The binder covers a patch of the target formed by one helix, the loop that follows it and the start of the next helix. The patch mixes greasy surface, including a tryptophan and a valine, with charged side chains of both signs. The target is adenosine 5'-phosphosulfate reductase from Gemmatimonadota, and the sequence used may be a single domain of it.

Target sequence: MTMHDADTLRHLHPAAILAWAVETFRGRVAMTISFGGPGVVLAHLLSRIDQTVPVIFLDTGLLFEETYAFRQRFAERYGLHVVDVRPAEDPGPLYETDPDRCCTIRKVDPMARALGDYDAWVSAIRRDQGESRRDVEVVEQHEVDGRPLLKVHPLAHWDRATVWRYIVEHEIPYHPLLDRGYTSLGCWPCTRRTHAGEGERAGRWSGRAKTECGLHTFTARASAPATTSLTEARP

The binder is a 76-residue minibinder with three helices.

Starting sequence: DKEIEKKIKKIEKVIKEMEKLKKKGVKILTADDMMALAMAIMAAKRLIRRTSGKYRKIAKKDLKKLKKFLKIFKYR

Co-folded model of the target and the binder:
């Protein structure tokens, strides 16, 4: 695999970044979509590029019923190849006493197992989604279990207003509970409605120090690269 | 009908808020306001498809107003 020029990619439209990832890692790339937020714009972009790319849906067993229904409708509407990834075992109600371990068992461990089939992982993460995501780059070199993994975040530099403008302009369906005061939908025990002026993810693990499930932090990120080339082999 | 009127009331609250922002000279919506505008547009389109008569006419009128706000306000 050639080095990638991250500076070149970060100035491209998300569709171009996504098309690059799909072509470069054909057969070895997957996208994650929760269907619980406006990140479905990335799944919409994928459907216009390559419907055969696996869209990983992490089914924790604790999602809202509306999430399961919406995932099905969205996938059918856009012809997407959705792959359900589930926990190996049901840990019971750990979300009450140890939400970090709950997320490890229900999300992180299943995703780590799924990544064995892929060299690139595409997600809908944006830098504006909170402090924990502030330093996300369009392309990040990672490792999982000693194996290289490229993380791609085509929406990294979009703000929430841009995402919602795209949704309305393309008439993209979104999670129905977003019409009912939610701004981010995860597992029902760890999700509440938000108030005006709160951050997009303020309803997640409310009243606790936890701000991330661990899904986007469990892979080892390489040091800030002195050179990361994203140029394909030229001449 | 009671659900339809509730949905129309929500849409018209968004229109009223957008009119206030226009009068204040706002050019760029906050993320919350852009989300609200987008959701009101989508809700109005759903009402137009699902209703007839009086309610459809109201929804069409509201949609026209909402689309004008989408052109007036910028998101950058």
């Amino acid at each position: 695999m050639t080095m990638h020029d991250a500076d070149t990619l970060r100035h491209l439209h998300p569709a171009a970044i996504l098309a690059w990832a799909v072509e470069t890692f054909r057969g070895r790339v997957a996208m994650t979509i929760s269907f619980g937020g406006p990140g479905v714009v990335l799944a919409h972009l994928l459907s216009r590029i390559d419907q055969t790319v696996p869209v990983i849906f992490l089914d924790t067993g604790l999602l809202f019923e509306e999430t399961y229904a919406f995932r099905q409708r969205f996938a059918e509407r856009y012809g997407l190849h959705v792959v359900d990834v589930r926990p190996a075992e049901d840990p019971g109600p750990l979300y009450e006493t140890d939400p970090d371990r709950c997320c490890t068992i229900r999300k992180v461990d299943p995703m780590a197992r799924a990544l064995g089939d892929y060299d690139a992982w595409v997600s809908a993460i944006r830098r504006d989604q909170g402090e924990s995501r502030r330093d996300v780059e369009v392309v990040e070199q990672h490792e999982v279990d000693g194996r290289p993994l490229l993380k791609v975040h085509p929406l990294a530099h979009w703000d929430r207003a841009t995402v919602w403008r795209y949704i309305v302009e393309h008439e993209i369906p979104y999670h129905p509970l977003l019409d009912r005061g939610y701004t981010s939908l995860g597992c029902w025990p760890c999700t509440r409605r938000t108030h005006a002026g709160e951050g997009e993810r303020a309803g997640r693990w409310s009243g606790r120090a936890k701000t991330e499930c661990g899904l986007h932090t469990f892979t080892a990120r390489a040091s800030a690269p002195a050179t990361t080339s994203l140029t394909e082999a030229r001449p | 009908d009671k659900e339809i009127e509730k949905k129309i009331k929500k849409i018209e609250k968004v229109i009223k808020e957008m009119e206030k922002l226009k009068k204040k000279g706002v050019k760029i919506l906050t993320a919350d306001d852009m989300m609200a505008l987008a959701m009101a547009i989508m809700a109005a389109k759903r009402l137009i498809r699902r209703t007839s008569g009086k309610y459809r006419k109201i929804a069409k009128k509201d949609l026209k107003k909402l689309k004008k706000f989408l052109k007036i306000f910028k998101y950058r």

The binding effects described here are plausible, but they and the structures behind them were computed, not measured.

In the starting model, helix 2 of the binder supplied most of the interface. It ran along target residues R160, W164 and V168 and reached Y174 and D179. L70 on helix 3 and the tail residues F73 and Y75 met the target around R165. Each design below was made from the parent sequence, meaning the best sequence up to that point.

## Design 1: M34->L + M39->R + M42->Q

All three replacements fell on helix 2 of the binder. M34 lay against target residues A161, W164 and R165. M39 touched W164, Y174 and D179, and M42 touched V168, E171 and Y174. Predicted binding was stronger than for the starting sequence, so all three replacements were carried forward. L34 kept its predecessor's contacts and added V168. R39 formed a salt bridge with the target's D179, and its backbone hydrogen-bonded to Y174. Q42 kept only Y174. The opposite charges of R39 and D179 probably helped, but the three changes were not tested separately.

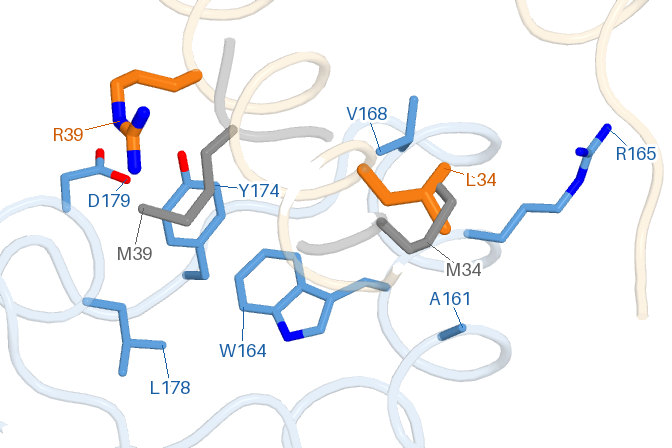
Close-up of M34->L and M39->R, with the old side chains in gray, the new ones in orange and target residues A161, W164, R165, V168, Y174, L178 and D179 in blue. In every panel, a dashed line is a polar contact in that particular model; the text goes by what most predictions agree on, which may be fewer bonds.

## Design 2: M35->Q

M35 sat in the middle of helix 2, where its side chain rested on the target's W164 and made no polar contact. With glutamine there, predicted binding was again stronger, and Q35 joined the parent sequence. The new side chain still lay against W164, and it also hydrogen-bonded to R160 and to the backbone of L178. As this was a single replacement, the gain belongs to it. A likely reason is that glutamine can hydrogen-bond where methionine offered only greasy contact.

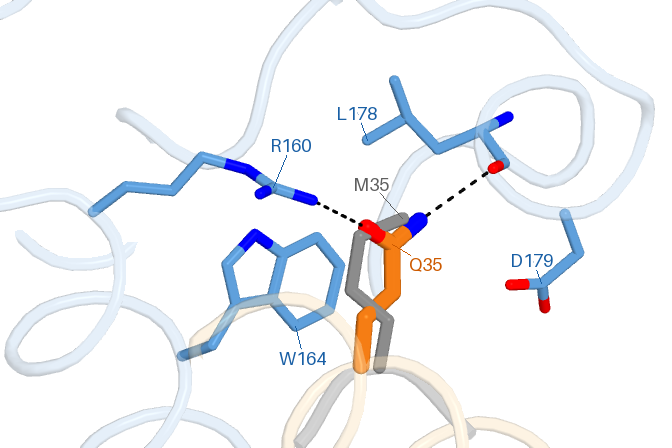
Close-up of M35->Q beside target residues R160, W164, L178 and D179.

## Design 3: A31->K + F73->W

A31, near the start of helix 2, touched the target's R160 and A161. F73, in the tail after helix 3, contributed a hydrogen bond from its backbone to R165. This pair of replacements left predicted binding far weaker, and the parent sequence stood. The model did not place the binder reliably, so no new contacts can be described. K31 would have put a positive charge close to the positive R160, which may have contributed, although the effect of W73 cannot be separated from it.

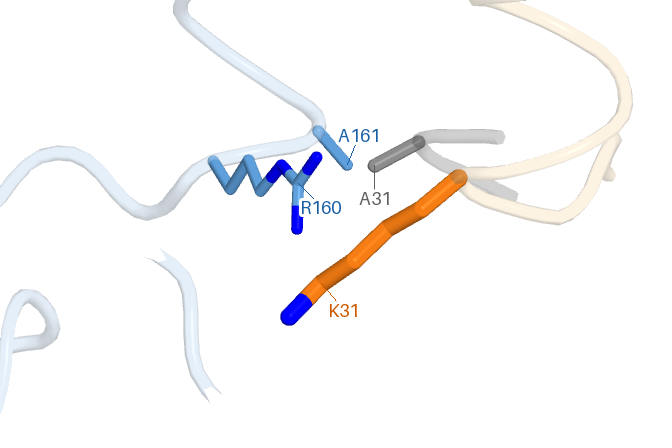
Close-up of A31->K beside target residues R160 and A161.

## Design 4: K45->L + Y75->E

K45, toward the end of helix 2, formed a salt bridge with the target's E171 but also lay near the like-charged R77. Y75, in the tail, touched R165 and E169 and hydrogen-bonded to E169. Predicted binding was stronger with both replaced, and L45 and E75 were carried forward. L45 stayed against E171 without the salt bridge, while E75 formed a new one with R165. Nearby, Q42 gained a hydrogen bond from its side chain to the backbone of E171. The opposite charges of E75 and R165 suit each other, but this design does not show which replacement mattered.

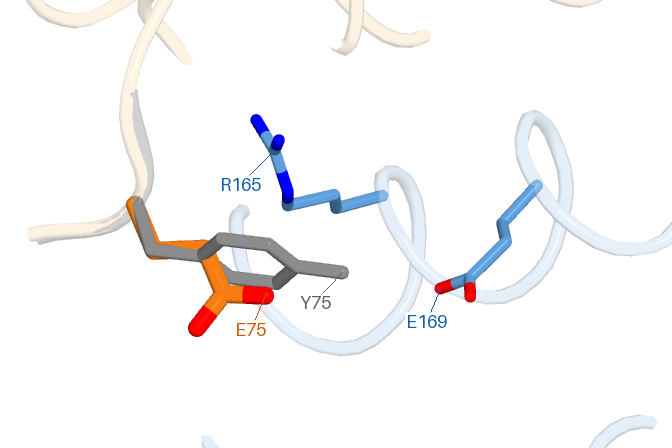
Close-up of Y75->E beside target residues R165 and E169.

## Design 5: A31->G + L37->F + L45->V

In the parent sequence, A31 touched the target's R160 and A161, L37 lay against V168, and L45 lay against E171. All three sit on helix 2. The combination was predicted to bind far more weakly and was not kept. G31 made only marginal contact, F37 still met V168, and V45 no longer held E171. I41 and K67 also lost their contact with E171, as did the side chain of Q42 with its backbone. The smaller side chains at 31 and 45 may have left the surface less well covered, though the three effects cannot be told apart.

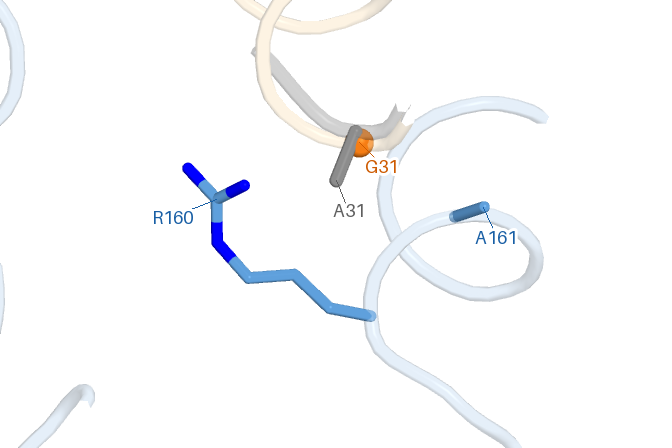
Close-up of A31->G beside target residues R160 and A161.

## Design 6: L34->I

L34 lay at the center of the helix 2 contact, against the target's A161, W164 and R165. Isoleucine has the same number of atoms but branches closer to the backbone. Its predicted binding was weaker, and L34 was retained. I34 touched the same three target residues, so its own contacts do not explain the result. The differences lay around it: L37 lost V168, I41 lost E171, and Q42 lost its hydrogen bond to the backbone of E171. The altered shape may have disturbed these neighbors.

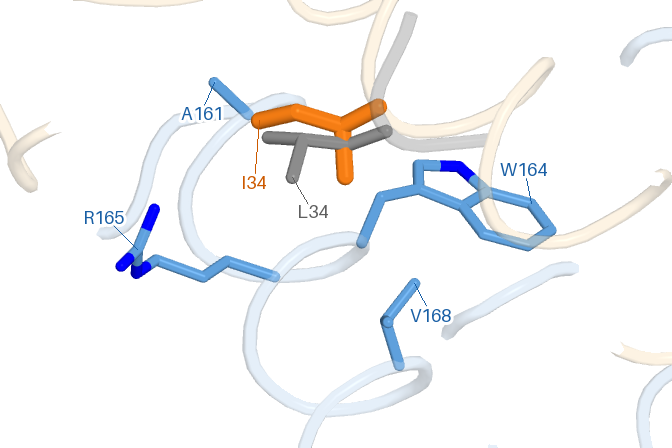
Close-up of L34->I beside target residues A161, W164, R165 and V168.

## Design 7: L70->W + E75->T + R76->Y

L70, on helix 3, lay against the target's R165, V168 and E169, and its backbone hydrogen-bonded to R165. E75 held R165 by a salt bridge, while R76 had no steady contact. Far weaker binding was predicted for this design, and the parent sequence was unchanged. The binder shifted on the target. W70 still met R165 and V168 but lost the backbone hydrogen bond, and neither T75 nor Y76 made steady contact. The bulk of tryptophan may have been hard to fit, but three replacements were made at once.

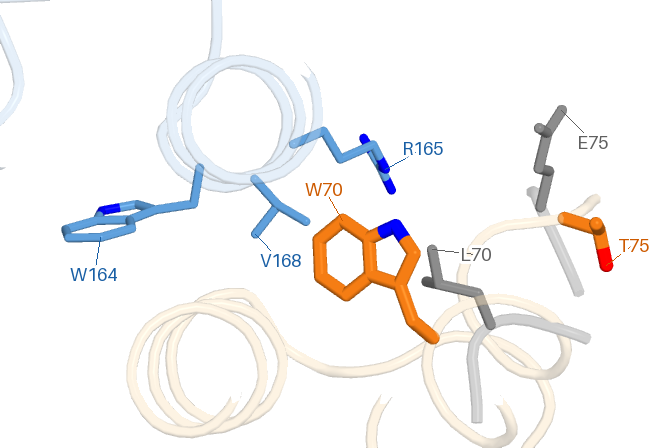
Close-up of L70->W and E75->T beside target residues W164, R165 and V168, with the old binder laid onto the new pose.

## Design 8: E75->T

Here one of the previous replacements was made alone. E75 both touched the target's R165 and formed a salt bridge with it. Predicted binding was essentially unchanged, and E75 stayed in the parent sequence. T75 kept its contact with R165 but had no charge to offer. The salt bridge therefore seems to have added little in the model, and T75 by itself is unlikely to account for the result of design 7.

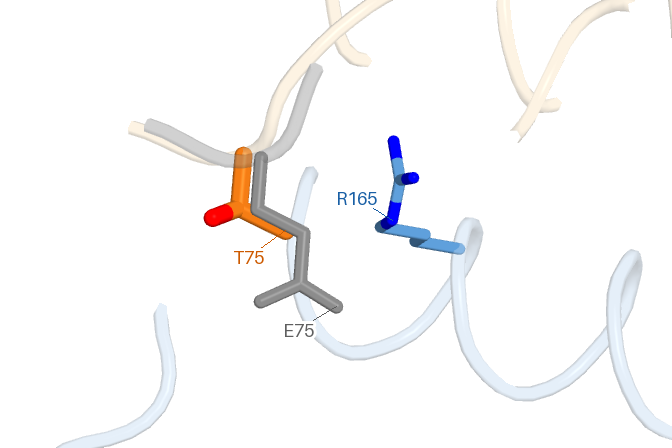
Close-up of E75->T beside target residue R165.

## Design 9: D32->R + R39->E + K74->E

These replacements reversed three charges. D32, on helix 2, formed a salt bridge with the target's R160. R39 lay against D179, with its backbone hydrogen-bonded to Y174, and K74 in the tail made only slight contact with R165. The predicted binding was far weaker, and none of the changes was kept. The binder shifted, and R32, E39 and E74 all lacked steady contact. The likely reason is repulsion, since R32 would face the positive R160 and E39 the negative D179, although the share of each is unknown.

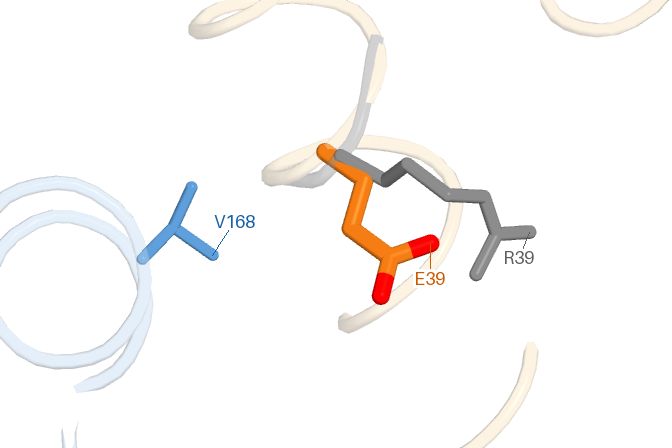
Close-up of R39->E beside target residue V168, with the old binder laid onto the new pose.

## Design 10: R39->H + L70->Q

R39 again started from its contact with the target's D179 and its backbone hydrogen bond to Y174. L70 started from R165, V168 and E169, with its own backbone hydrogen bond to R165. Together the two replacements made predicted binding far weaker, so the parent sequence remained. H39 kept its predecessor's contacts and added a hydrogen bond to D179. Q70 lost R165 altogether, and the backbone hydrogen bond from F73 to R165 went too. The contacts point toward position 70, where a polar side chain may suit the greasy contact poorly, but the pair was not separated.

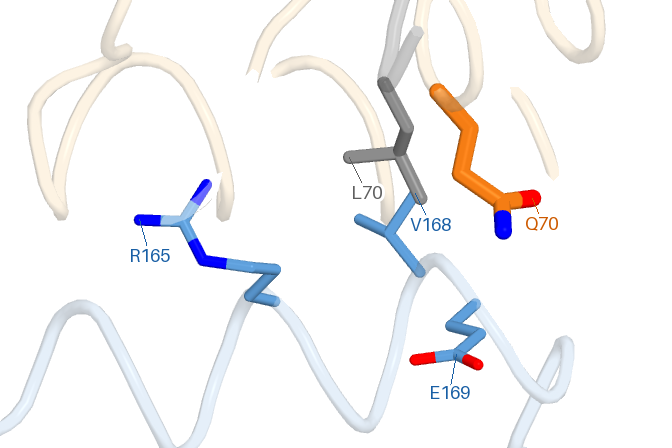
Close-up of L70->Q beside target residues R165, V168 and E169.

## Design 11: L34->M + L45->K + E75->Y

This design restored the starting residue at three positions. In the parent sequence, L34 met the target's A161, W164 and R165, L45 met E171, and E75 paired with R165. Predicted binding was far weaker, and the three parent residues were kept. M34 made the same contacts as L34, K45 regained its salt bridge with E171, and Y75 touched T162 and R165. Elsewhere, Q35 lost its hydrogen bond to the backbone of L178, L37 lost V168, and A38 lost Y174. The direct contacts do not explain so large a drop, and the losses nearby may be part of it.

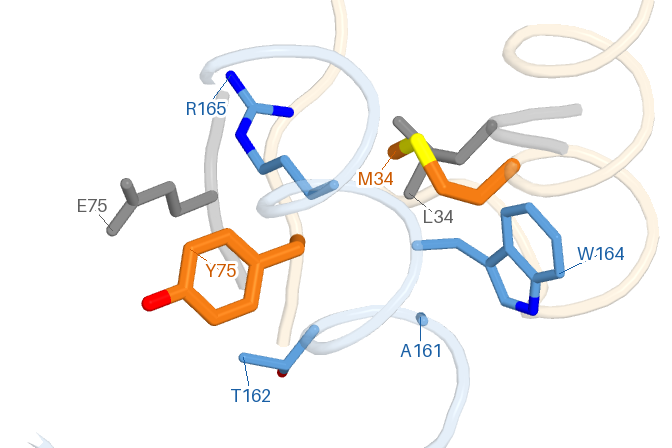
Close-up of L34->M and E75->Y beside target residues A161, T162, W164 and R165.

## Design 12: L34->K + Q35->L

These neighbors on helix 2 exchanged character, greasy for charged and polar for greasy. L34 lay against the target's A161, W164 and R165. Q35 hydrogen-bonded to R160 and to the backbone of L178 while resting on W164. Binding was predicted to be far weaker, and neither change was adopted. The model gave no dependable placement, so the new contacts are unknown. K34 would have brought a positive charge toward R165, a plausible cause that cannot be separated from the loss of Q35.

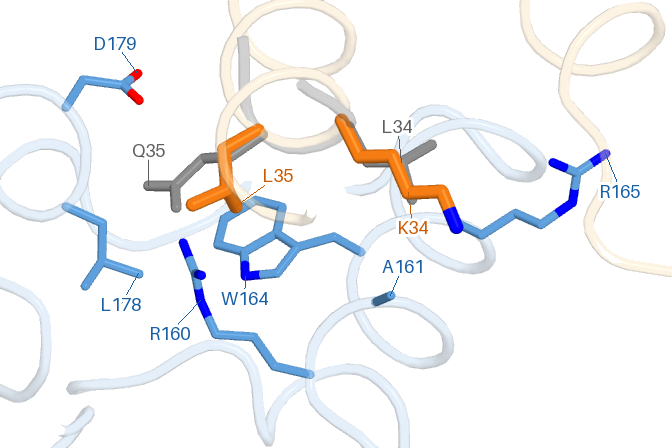
Close-up of L34->K and Q35->L beside target residues R160, A161, W164, R165, L178 and D179, with the variant laid onto the parent's pose.

## Design 13: I41->F + L70->Q + R76->H

I41, on helix 2, touched the target's V168 and E171. L70 held R165, V168 and E169, and R76 made no steady contact. The outcome was far weaker predicted binding, with the parent sequence retained. F41 lost its contact with the target, and H76 gained none. Q70 touched V168 and hydrogen-bonded to its backbone, but lost R165 and E169. The side chain of Q42 also lost its hydrogen bonds to the backbones of E171 and I172. Phenylalanine may have been too large at position 41, though L70->Q was present here as in design 10.

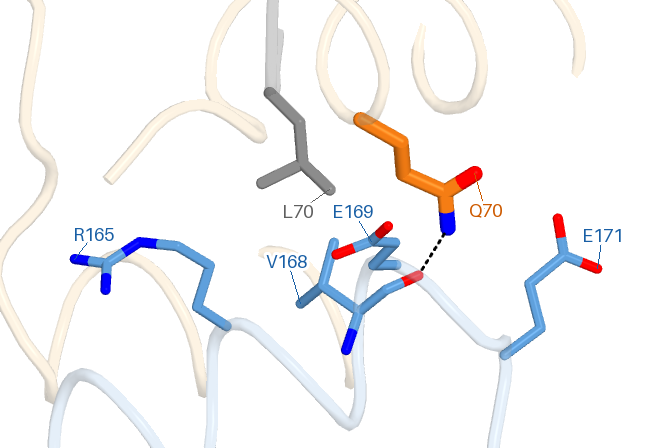
Close-up of L70->Q beside target residues R165, V168, E169 and E171.

## Design 14: L37->Y

L37 touched a single target residue, V168, from helix 2. The larger, aromatic tyrosine left predicted binding about the same, and L37 was kept. Y37 also lay against V168, while K67 lost E171 and L70 lost R165. The position appears to accept an aromatic ring, which makes F37 a less likely cause of the result in design 5.

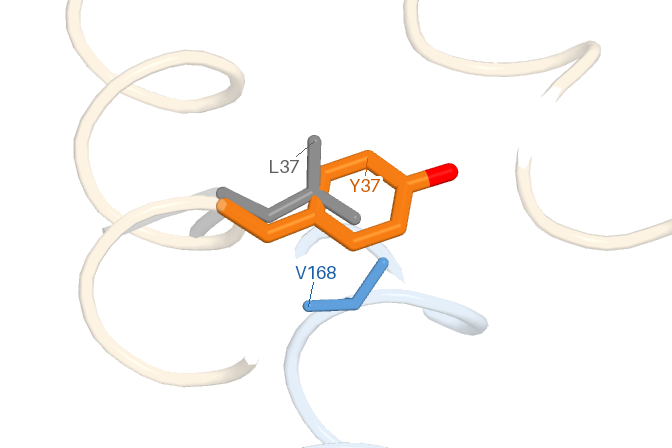
Close-up of L37->Y beside target residue V168.

## Design 15: A38->W

A38 is a small residue on the face of helix 2 that meets the target, where it touched W164 and Y174. Tryptophan in its place gave far weaker predicted binding, and A38 was retained. W38 gained V168 and E171 and kept Y174, but the binder shifted. L34 lost A161, and the backbone of R39 lost its hydrogen bond to Y174. The large side chain probably could not fit without pushing the helix out of place.

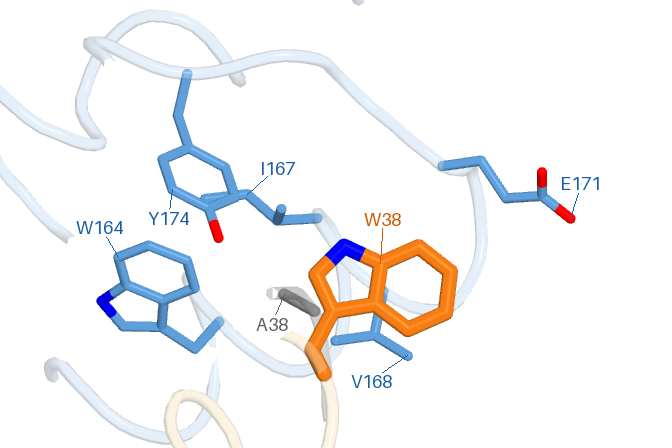
Close-up of A38->W beside target residues W164, I167, V168, E171 and Y174.

## Design 16: A31->S + A38->I + E75->Y

A31 touched the target's R160 and A161, A38 touched W164 and Y174, and E75 paired with R165. Predicted binding was far weaker with all three replaced, and the parent sequence stood. The binder took up a different pose, in which S31 had no steady contact, I38 met R160 and W164, and Y75 met A161. The added size at position 38 may again have been a problem, but the other two changes cloud the comparison.

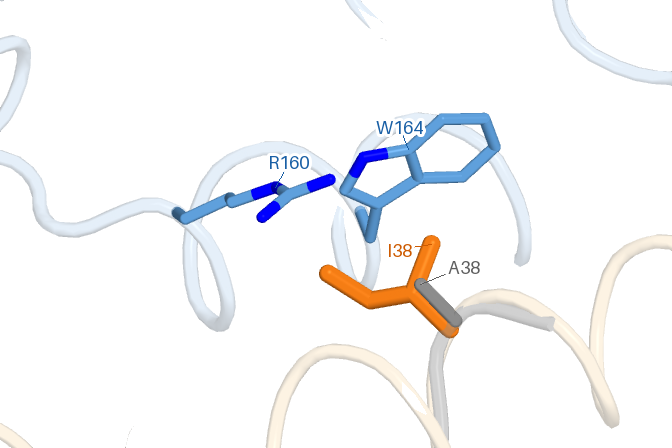
Close-up of A38->I beside target residues R160 and W164, with the old binder laid onto the new pose.

## The best sequence and what the target favors

The best sequence overall was that of design 4, which carried M34->L, M35->Q, M39->R, M42->Q, K45->L and Y75->E. Its predicted binding was far stronger than that of the starting sequence.

Final sequence: DKEIEKKIKKIEKVIKEMEKLKKKGVKILTADDLQALARAIQAALRLIRRTSGKYRKIAKKDLKKLKKFLKIFKER

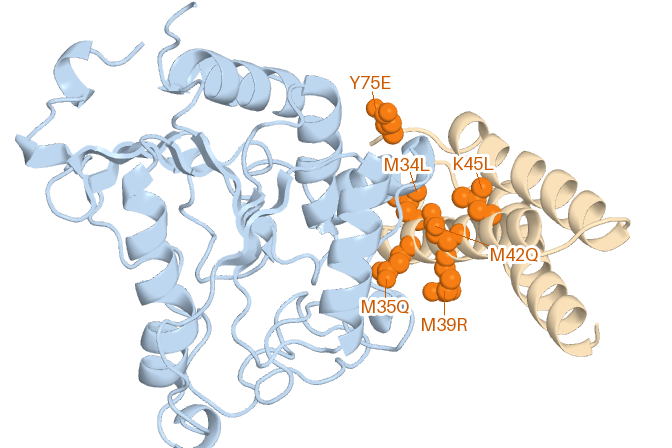
The whole final complex, with the target in pale blue, the binder in pale orange and the side chains that differ from the start as orange spheres.

The predictions favor a binder that lays a closely fitted helix along R160, W164 and V168 of the target. Position 34 calls for leucine: isoleucine alone was weaker, and methionine and lysine appeared only in combinations that failed. Position 35 favors glutamine, which touches W164 and also hydrogen-bonds to the target. Position 38 should stay small, since tryptophan alone was far weaker. Alanine at 31 also looks sensible, but lysine, glycine and serine were never tried there singly.

Charges should oppose those of the target. D32 faces R160 and R39 sits near D179, and reversing both, along with K74, went with far weaker predicted binding. At the far end of the helix, Q42 reaches the target's backbone at E171 and I172, while L45 rests on E171. I41 also belongs to this region, and phenylalanine there lost contact. The evidence at all three positions comes from combined changes.

On helix 3, L70 is best left greasy and moderate in size. Glutamine failed in two combinations and tryptophan in one, though never alone. Some positions are more forgiving: leucine and tyrosine were about equal at 37, as were glutamate and threonine at 75. The main things to avoid are bulk at position 38, like charges facing R160 or D179, and the assumption that an added contact will make up for a disturbed fit.